User: The target is a Tat pathway signal sequence domain protein from Streptosporangiaceae.

Target sequence: MIKSLTGTLLVAAAATTLMAAPAAASTAGASSASVSASTATSKSAATASAQLIRTKVYFGRCRDTCTIKVRVTNISRRNLFNVRLNARLKVNGRKAGTCTDYVGGLRARRTTWAACTVRTSTLSNLYNDYLDGFSGFRYYASTYVSYRYYR

Starting minibinder: DREKKRLAFAEVNGLFDALMDTIDELERMYENGEISEEELEEAKEAARQAFVAASDAVYEYYSQ

Predicted starting complex, target first:
């Protein structure tokens, strides 16, 4: 009995209302990845669900604001467009904010960087708690790079 | 129109936060044995596609 799977897929409703469209002559793809770090180390992870790009995620400066960078490589012979980054930051297991970047085009076989910065009071407060000795500062980013291309 | 772009980004940021909450729950269900690895990956992909469609609609709405 797998009723719990259908109950958890709340996002499916949004998909049905918005897929009506136009899809004209292009196809969407995406790649997601995550990275975690602490005051001691930063680890990058790339999780590719799309076959046209490869990504690697890094932190830039991450303190009272936090910059998330993604190196995006188009490993295909197709030109990509509407290349976008979405990212969510967690600190000490708590949501610290989201950010987005619009990259635009990425020609076949080329590499580009996307980056965005989380600037929230939640993040600043968590960083101050760390500076005051009340907590660690373990941060983790989840990223999603999406794109479209013509077949 | 920078105000429309700011509003679109704010909405998309909210949609992405909701997507990530959905993925977090799916991963919890997998860790608890409630769904299989195949079910987890299928549900994550469906949620991601829903996010892409929703975010495209936001950008289209604010481009008018």

All structures and outcomes here come from computation, not from experiment. What happens with the binder replacements E34->N and E39->D?

Model: Neither glutamate has a steady target contact. The pair is computed to be unfavorable. N34, in the binder's loop, only grazes target S4 and L5, and D39 gains no partner, so the contacts offer little explanation. The starting design remains the template, the best design so far, on which each variant is built.

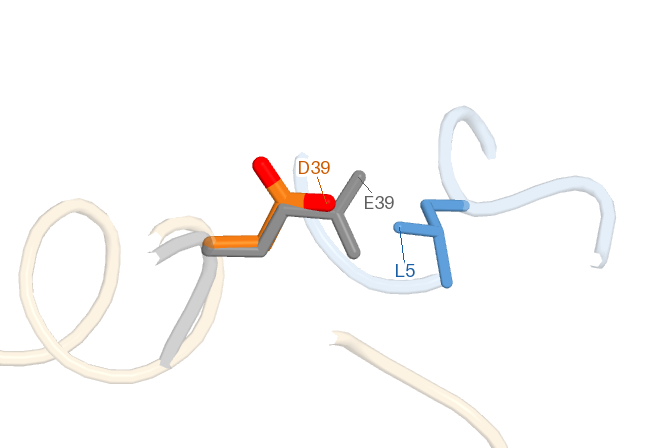
E39->D near target L5, with the old binder overlaid on the new pose, the old side chain gray, the new orange and target residues blue. In every panel, a dashed line is a polar contact in that particular model; some don't hold up in repeat predictions, and the text doesn't count them.

User: What about F9->Y?

Model: F9, in the binder's first helix, rests on target T100. Computed binding goes up. Y9 keeps that contact, reaches target Y102 and hydrogen-bonds to its backbone, suggesting that the added hydroxyl supplies a polar anchor while the ring still packs. Y9 joins the template.

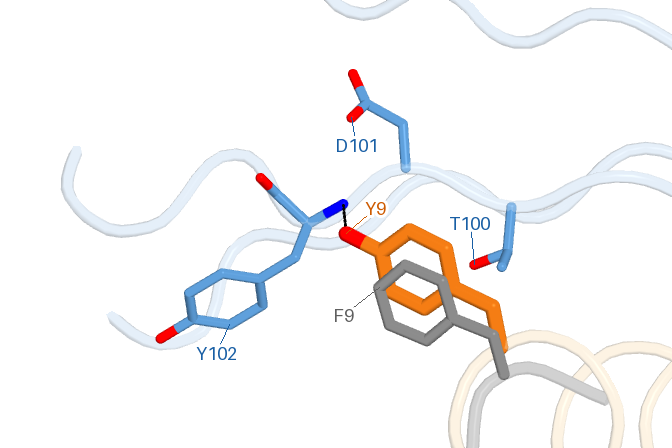
F9->Y beside target T100, D101 and Y102.

User: And N13->V with D17->T?

Model: In the first helix, N13 lies against target T98 and C99 and makes hydrogen bonds to T98 and T100. D17 touches T98 and forms salt bridges with target R88 and K95. Predicted affinity is much lower. V13 only skims the strand, and T17 hydrogen-bonds to T98 but makes neither bridge. Lost polar pairing is a likely cause, though the replacements cannot be separated.

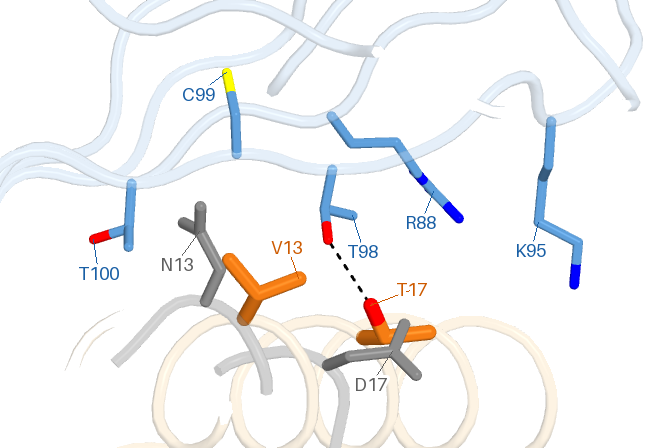
N13->V and D17->T with target R88, K95, T98, C99 and T100.

User: How do N32->I and A46->L fare?

Model: Neither original residue engages the target consistently. The variant is expected to hurt. The new side chains find no partners, while the pose shifts and binder Y9 and N13 lose hydrogen bonds to the target backbone, so the effect may be indirect.

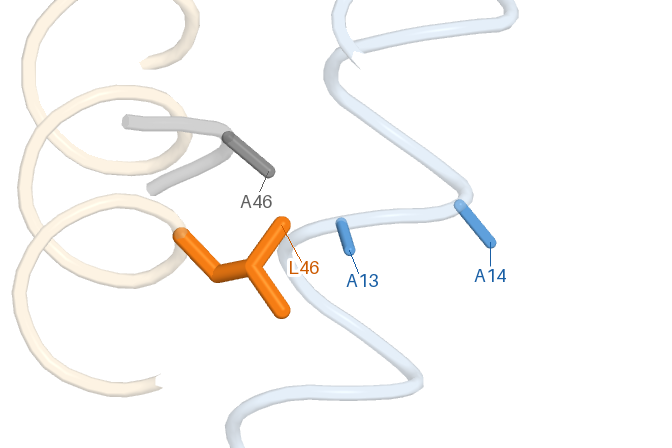
A46->L near target A13 and A14.

User: What does Y59->D do?

Model: Y59, in the second helix, leans on target R84. The calculation strongly disfavors this replacement. D59 forms a salt bridge with R84, but binder D56 trades its own bridge there for one with target R148. A ring against the arginine probably offers more than a second, competing acid.

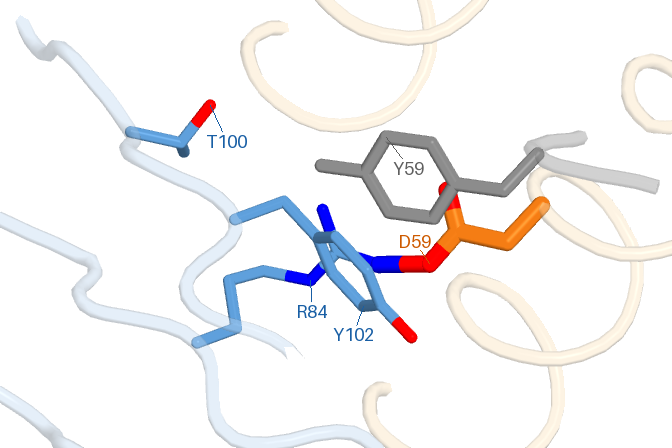
Y59->D with target R84, T100 and Y102.

User: Suppose D24->E, L26->I and A57->E come together?

Model: D24 pairs with target R88 and K90, while L26 and A57 lack steady contacts. The combination is computed to be favorable, and all three enter the template. E24 keeps both salt bridges, I26 brushes target L9, and E57 stays free. Binder F16 gains target T143 and D17 adds a backbone hydrogen bond with R88, although Y9 and N13 lose hydrogen bonds. The shifted fit may be responsible, but no single replacement can be credited.

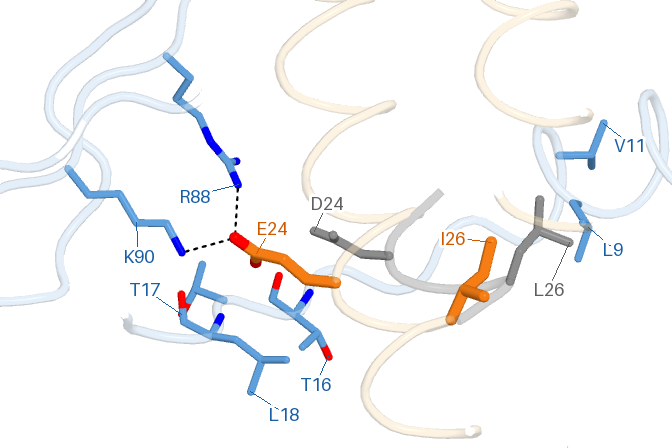
D24->E and L26->I with target residues including L9, R88 and K90.

User: What about Y9->H, F16->V and E42->K?

Model: Y9 now only grazes target T100 and Y102, and E42 has no partner. F16, in the first helix, nestles among target N86, A87, R88, T143 and Y144. Computed binding goes down sharply, and no reliable pose emerges. Removing the large F16 ring is a plausible cause, though it is not isolated here.

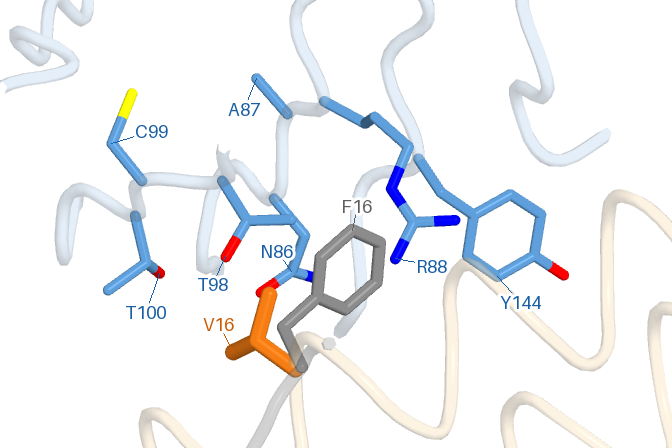
F16->V with target residues including N86, A87, R88 and Y144.

User: And M20->Q plus Y59->L?

Model: M20, in the first helix, touches target R88 and S142, and Y59 meets target R84. Predicted affinity is lower. Q20 and L59 keep those neighbors, but the binder adopts a different pose. Added polarity at 20 or the missing ring at 59 could account for it.

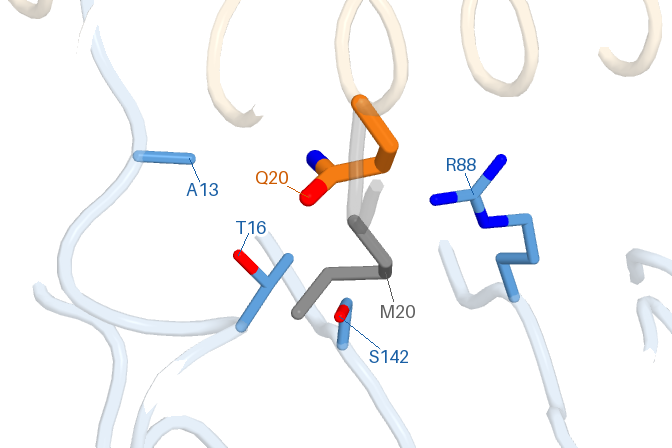
M20->Q with target A13, T16, R88 and S142.

User: How does T22->W compare?

Model: T22, in the first helix, lightly contacts target L9. The replacement is disfavored by the calculation. W22 finds no lasting contact, and binder N13 loses its backbone hydrogen bond to target T98. The extra bulk seems to shift the pose without adding useful packing.

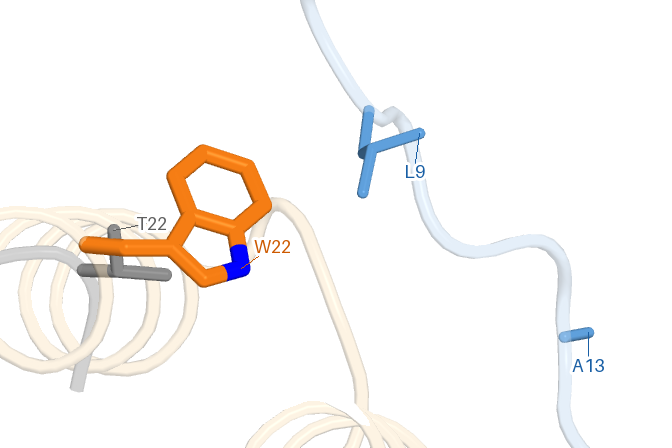
T22->W near target L9 and A13.

User: What happens with D17->Y and E24->D?

Model: D17 forms salt bridges with target R88 and K95, and E24 with target R88 and K90. This pair is expected to hurt greatly. The binder cannot be placed with confidence, so its new contacts are unknown. Since D24 retains the charge, exchanging the acid at 17 for a bulky ring is the likelier cause.

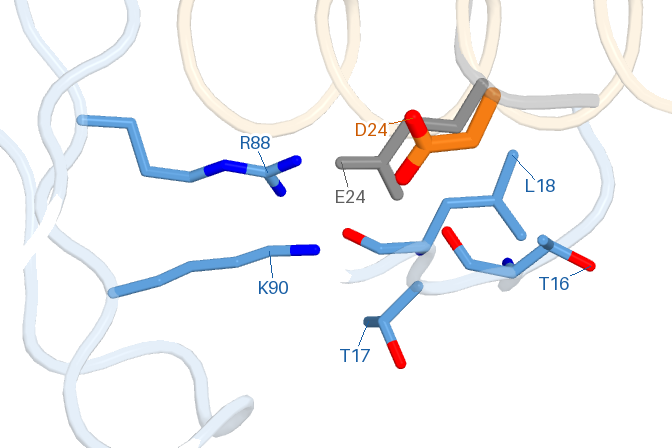
E24->D near target R88 and K90, with the variant overlaid on the earlier design's pose.

User: And D17->I with E24->Q?

Model: The same two acids face target R88, K90 and K95. Predicted affinity is far lower, again without a trustworthy pose. Both new residues are neutral, which presumably leaves this basic patch poorly complemented.

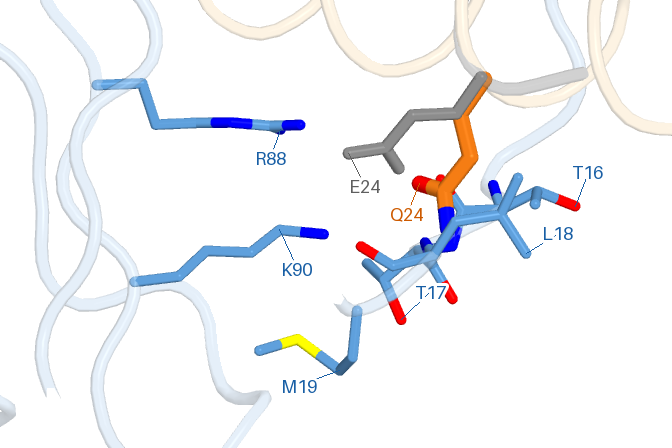
E24->Q near target R88 and K90, with the variant superimposed on the earlier design's pose.

User: What about A8->V and E37->K?

Model: Neither A8 in the first helix nor E37 in the second holds a target contact. The calculation favors the pair, and both are carried forward. V8 and K37 also lack partners, but binder Y9 regains its packing and hydrogen bond with target Y102 and adds D101. Binder F16 leaves target T143, and D17 loses its backbone hydrogen bond. The benefit appears indirect, and its source is unclear.

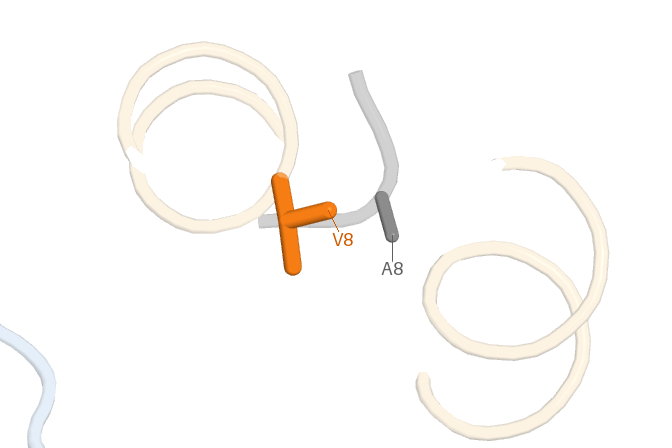
A8->V, with no target residue close enough to draw.

User: What does M20->Y do?

Model: M20 lies against target R88. The replacement is computed to be highly unfavorable. Y20 keeps R88 and adds packing and a hydrogen bond with target S142, so the contacts alone do not explain the result. A rigid ring may fit less easily than flexible methionine.

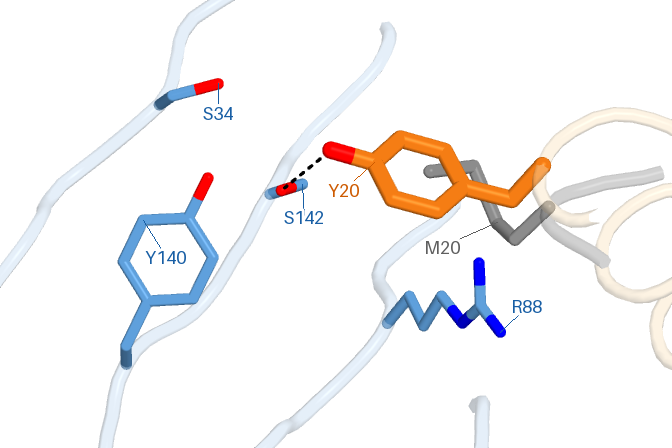
M20->Y with target S34, R88, Y140 and S142.

User: And M20->Y alongside M29->L and A50->M?

Model: Of these, only M20 has a steady partner, target R88. Computed binding goes down steeply, leaving no dependable pose. Y20 alone is already strongly disfavored, and the other replacements do not rescue it.

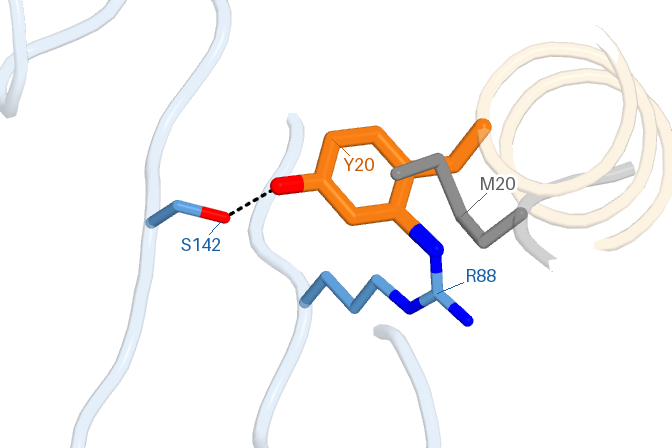
M20->Y beside target R88 and S142.

User: How about F16->M, I26->L and A47->S?

Model: F16 sits against target N86, A87, R88 and Y144, while the other two have no regular contacts. The variant is strongly disfavored by the calculation, and its placement is uncertain. Suspicion falls on position 16, the only one of the three in the interface.

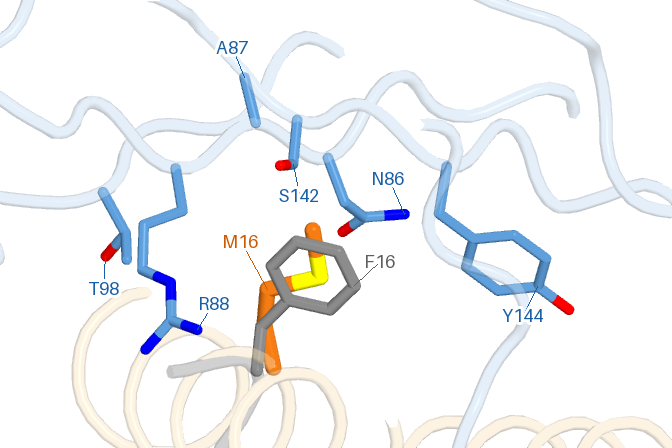
F16->M with target residues including N86, R88 and Y144.

User: What about F16->S with E24->Q?

Model: F16 covers that same patch, and E24 pairs with target R88 and K90. Predicted affinity is much lower. In a different pose, S16 hydrogen-bonds to target N86 and touches T100, while Q24 hydrogen-bonds to target R88 and S142. These bonds apparently cannot make up for the lost ring and salt bridges.

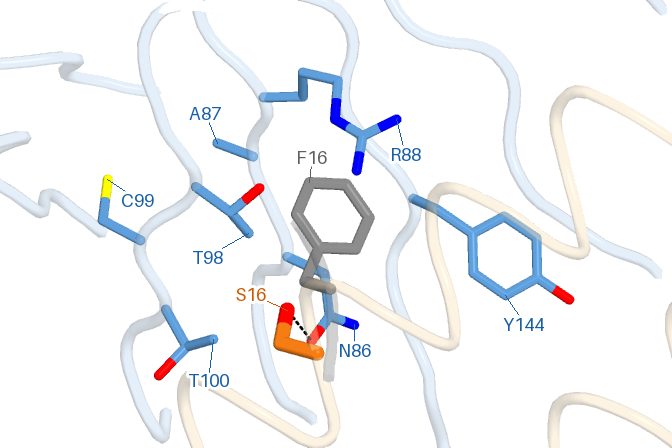
F16->S with target residues including N86, T100 and Y144.

User: And E24->D with I26->L?

Model: E24 bridges to target R88 and K90, and I26 has no steady contact. Computed binding is essentially unchanged, so the template stays. D24 makes both bridges and L26 remains free, though binder D17 loses its bridge to R88. Either acid seems adequate at 24.

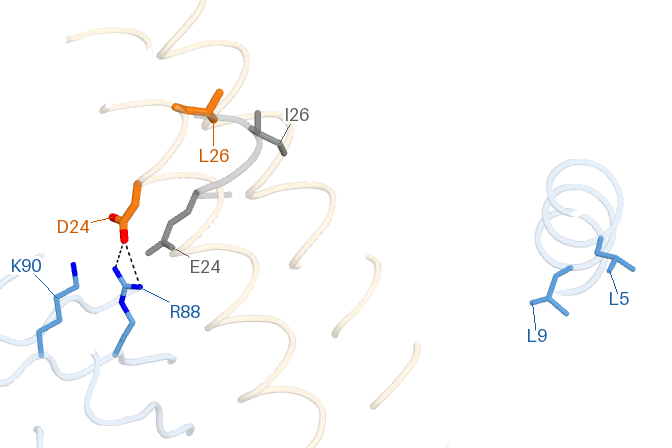
E24->D and I26->L with target L5, L9, R88 and K90.

User: What does F16->M do alone?

Model: F16 contacts target N86, A87, R88 and Y144. This replacement is expected to hurt severely, and no convincing pose is found. With position 16 isolated, hydrophobicity alone appears insufficient: the patch probably needs the broad, flat ring.

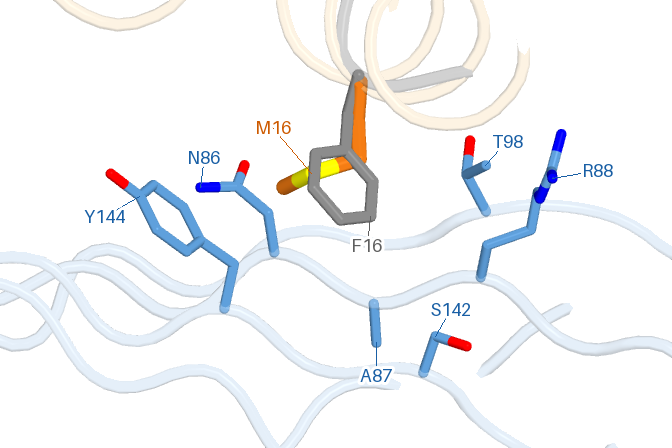
F16->M near target N86, A87, R88 and Y144, with the variant overlaid on the earlier design's pose.

User: Which design is best overall, and what does this target want from a binder?

Model: The best carries F9->Y, D24->E, L26->I, A57->E, A8->V and E37->K. Its predicted affinity is far higher than the starting design's, and its interface is modelled with confidence.

Final sequence: DREKKRLVYAEVNGLFDALMDTIEEIERMYENGEISKEELEEAKEAARQAFVAASDEVYEYYSQ

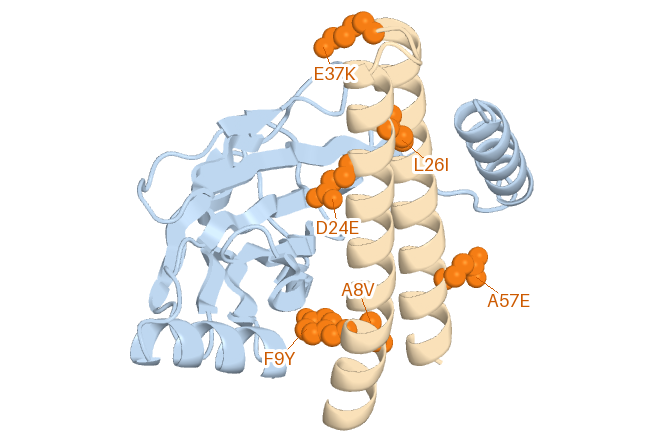
The final complex, with the target pale blue, the binder pale orange and side chains that differ from the start as orange spheres.

The predictions favor a first helix that lays aromatic and acidic side chains across the target's strands. Phenylalanine at 16 covers target N86, A87, R88 and Y144, and tyrosine at 9 reaches the backbone of target Y102. Binder N13 hydrogen-bonds to target T98 and T100. Acids at 17, 21 and 24 complement target R88, K90 and K95, with aspartate or glutamate serving at 24, while methionine at 20 lies against R88. From the second helix, R48 and F51 meet target Y144, and D56 and Y59 engage target R84. Support for positions 21, 48, 51 and 56 rests on modelled contacts alone.

The predictions argue against removing the ring at 16 or placing tyrosine at 20 or aspartate at 59. They also disfavor every variant lacking the acid at 17, although each carries another replacement. A new hydrogen bond or salt bridge is not reason enough to give up a side chain that already fits.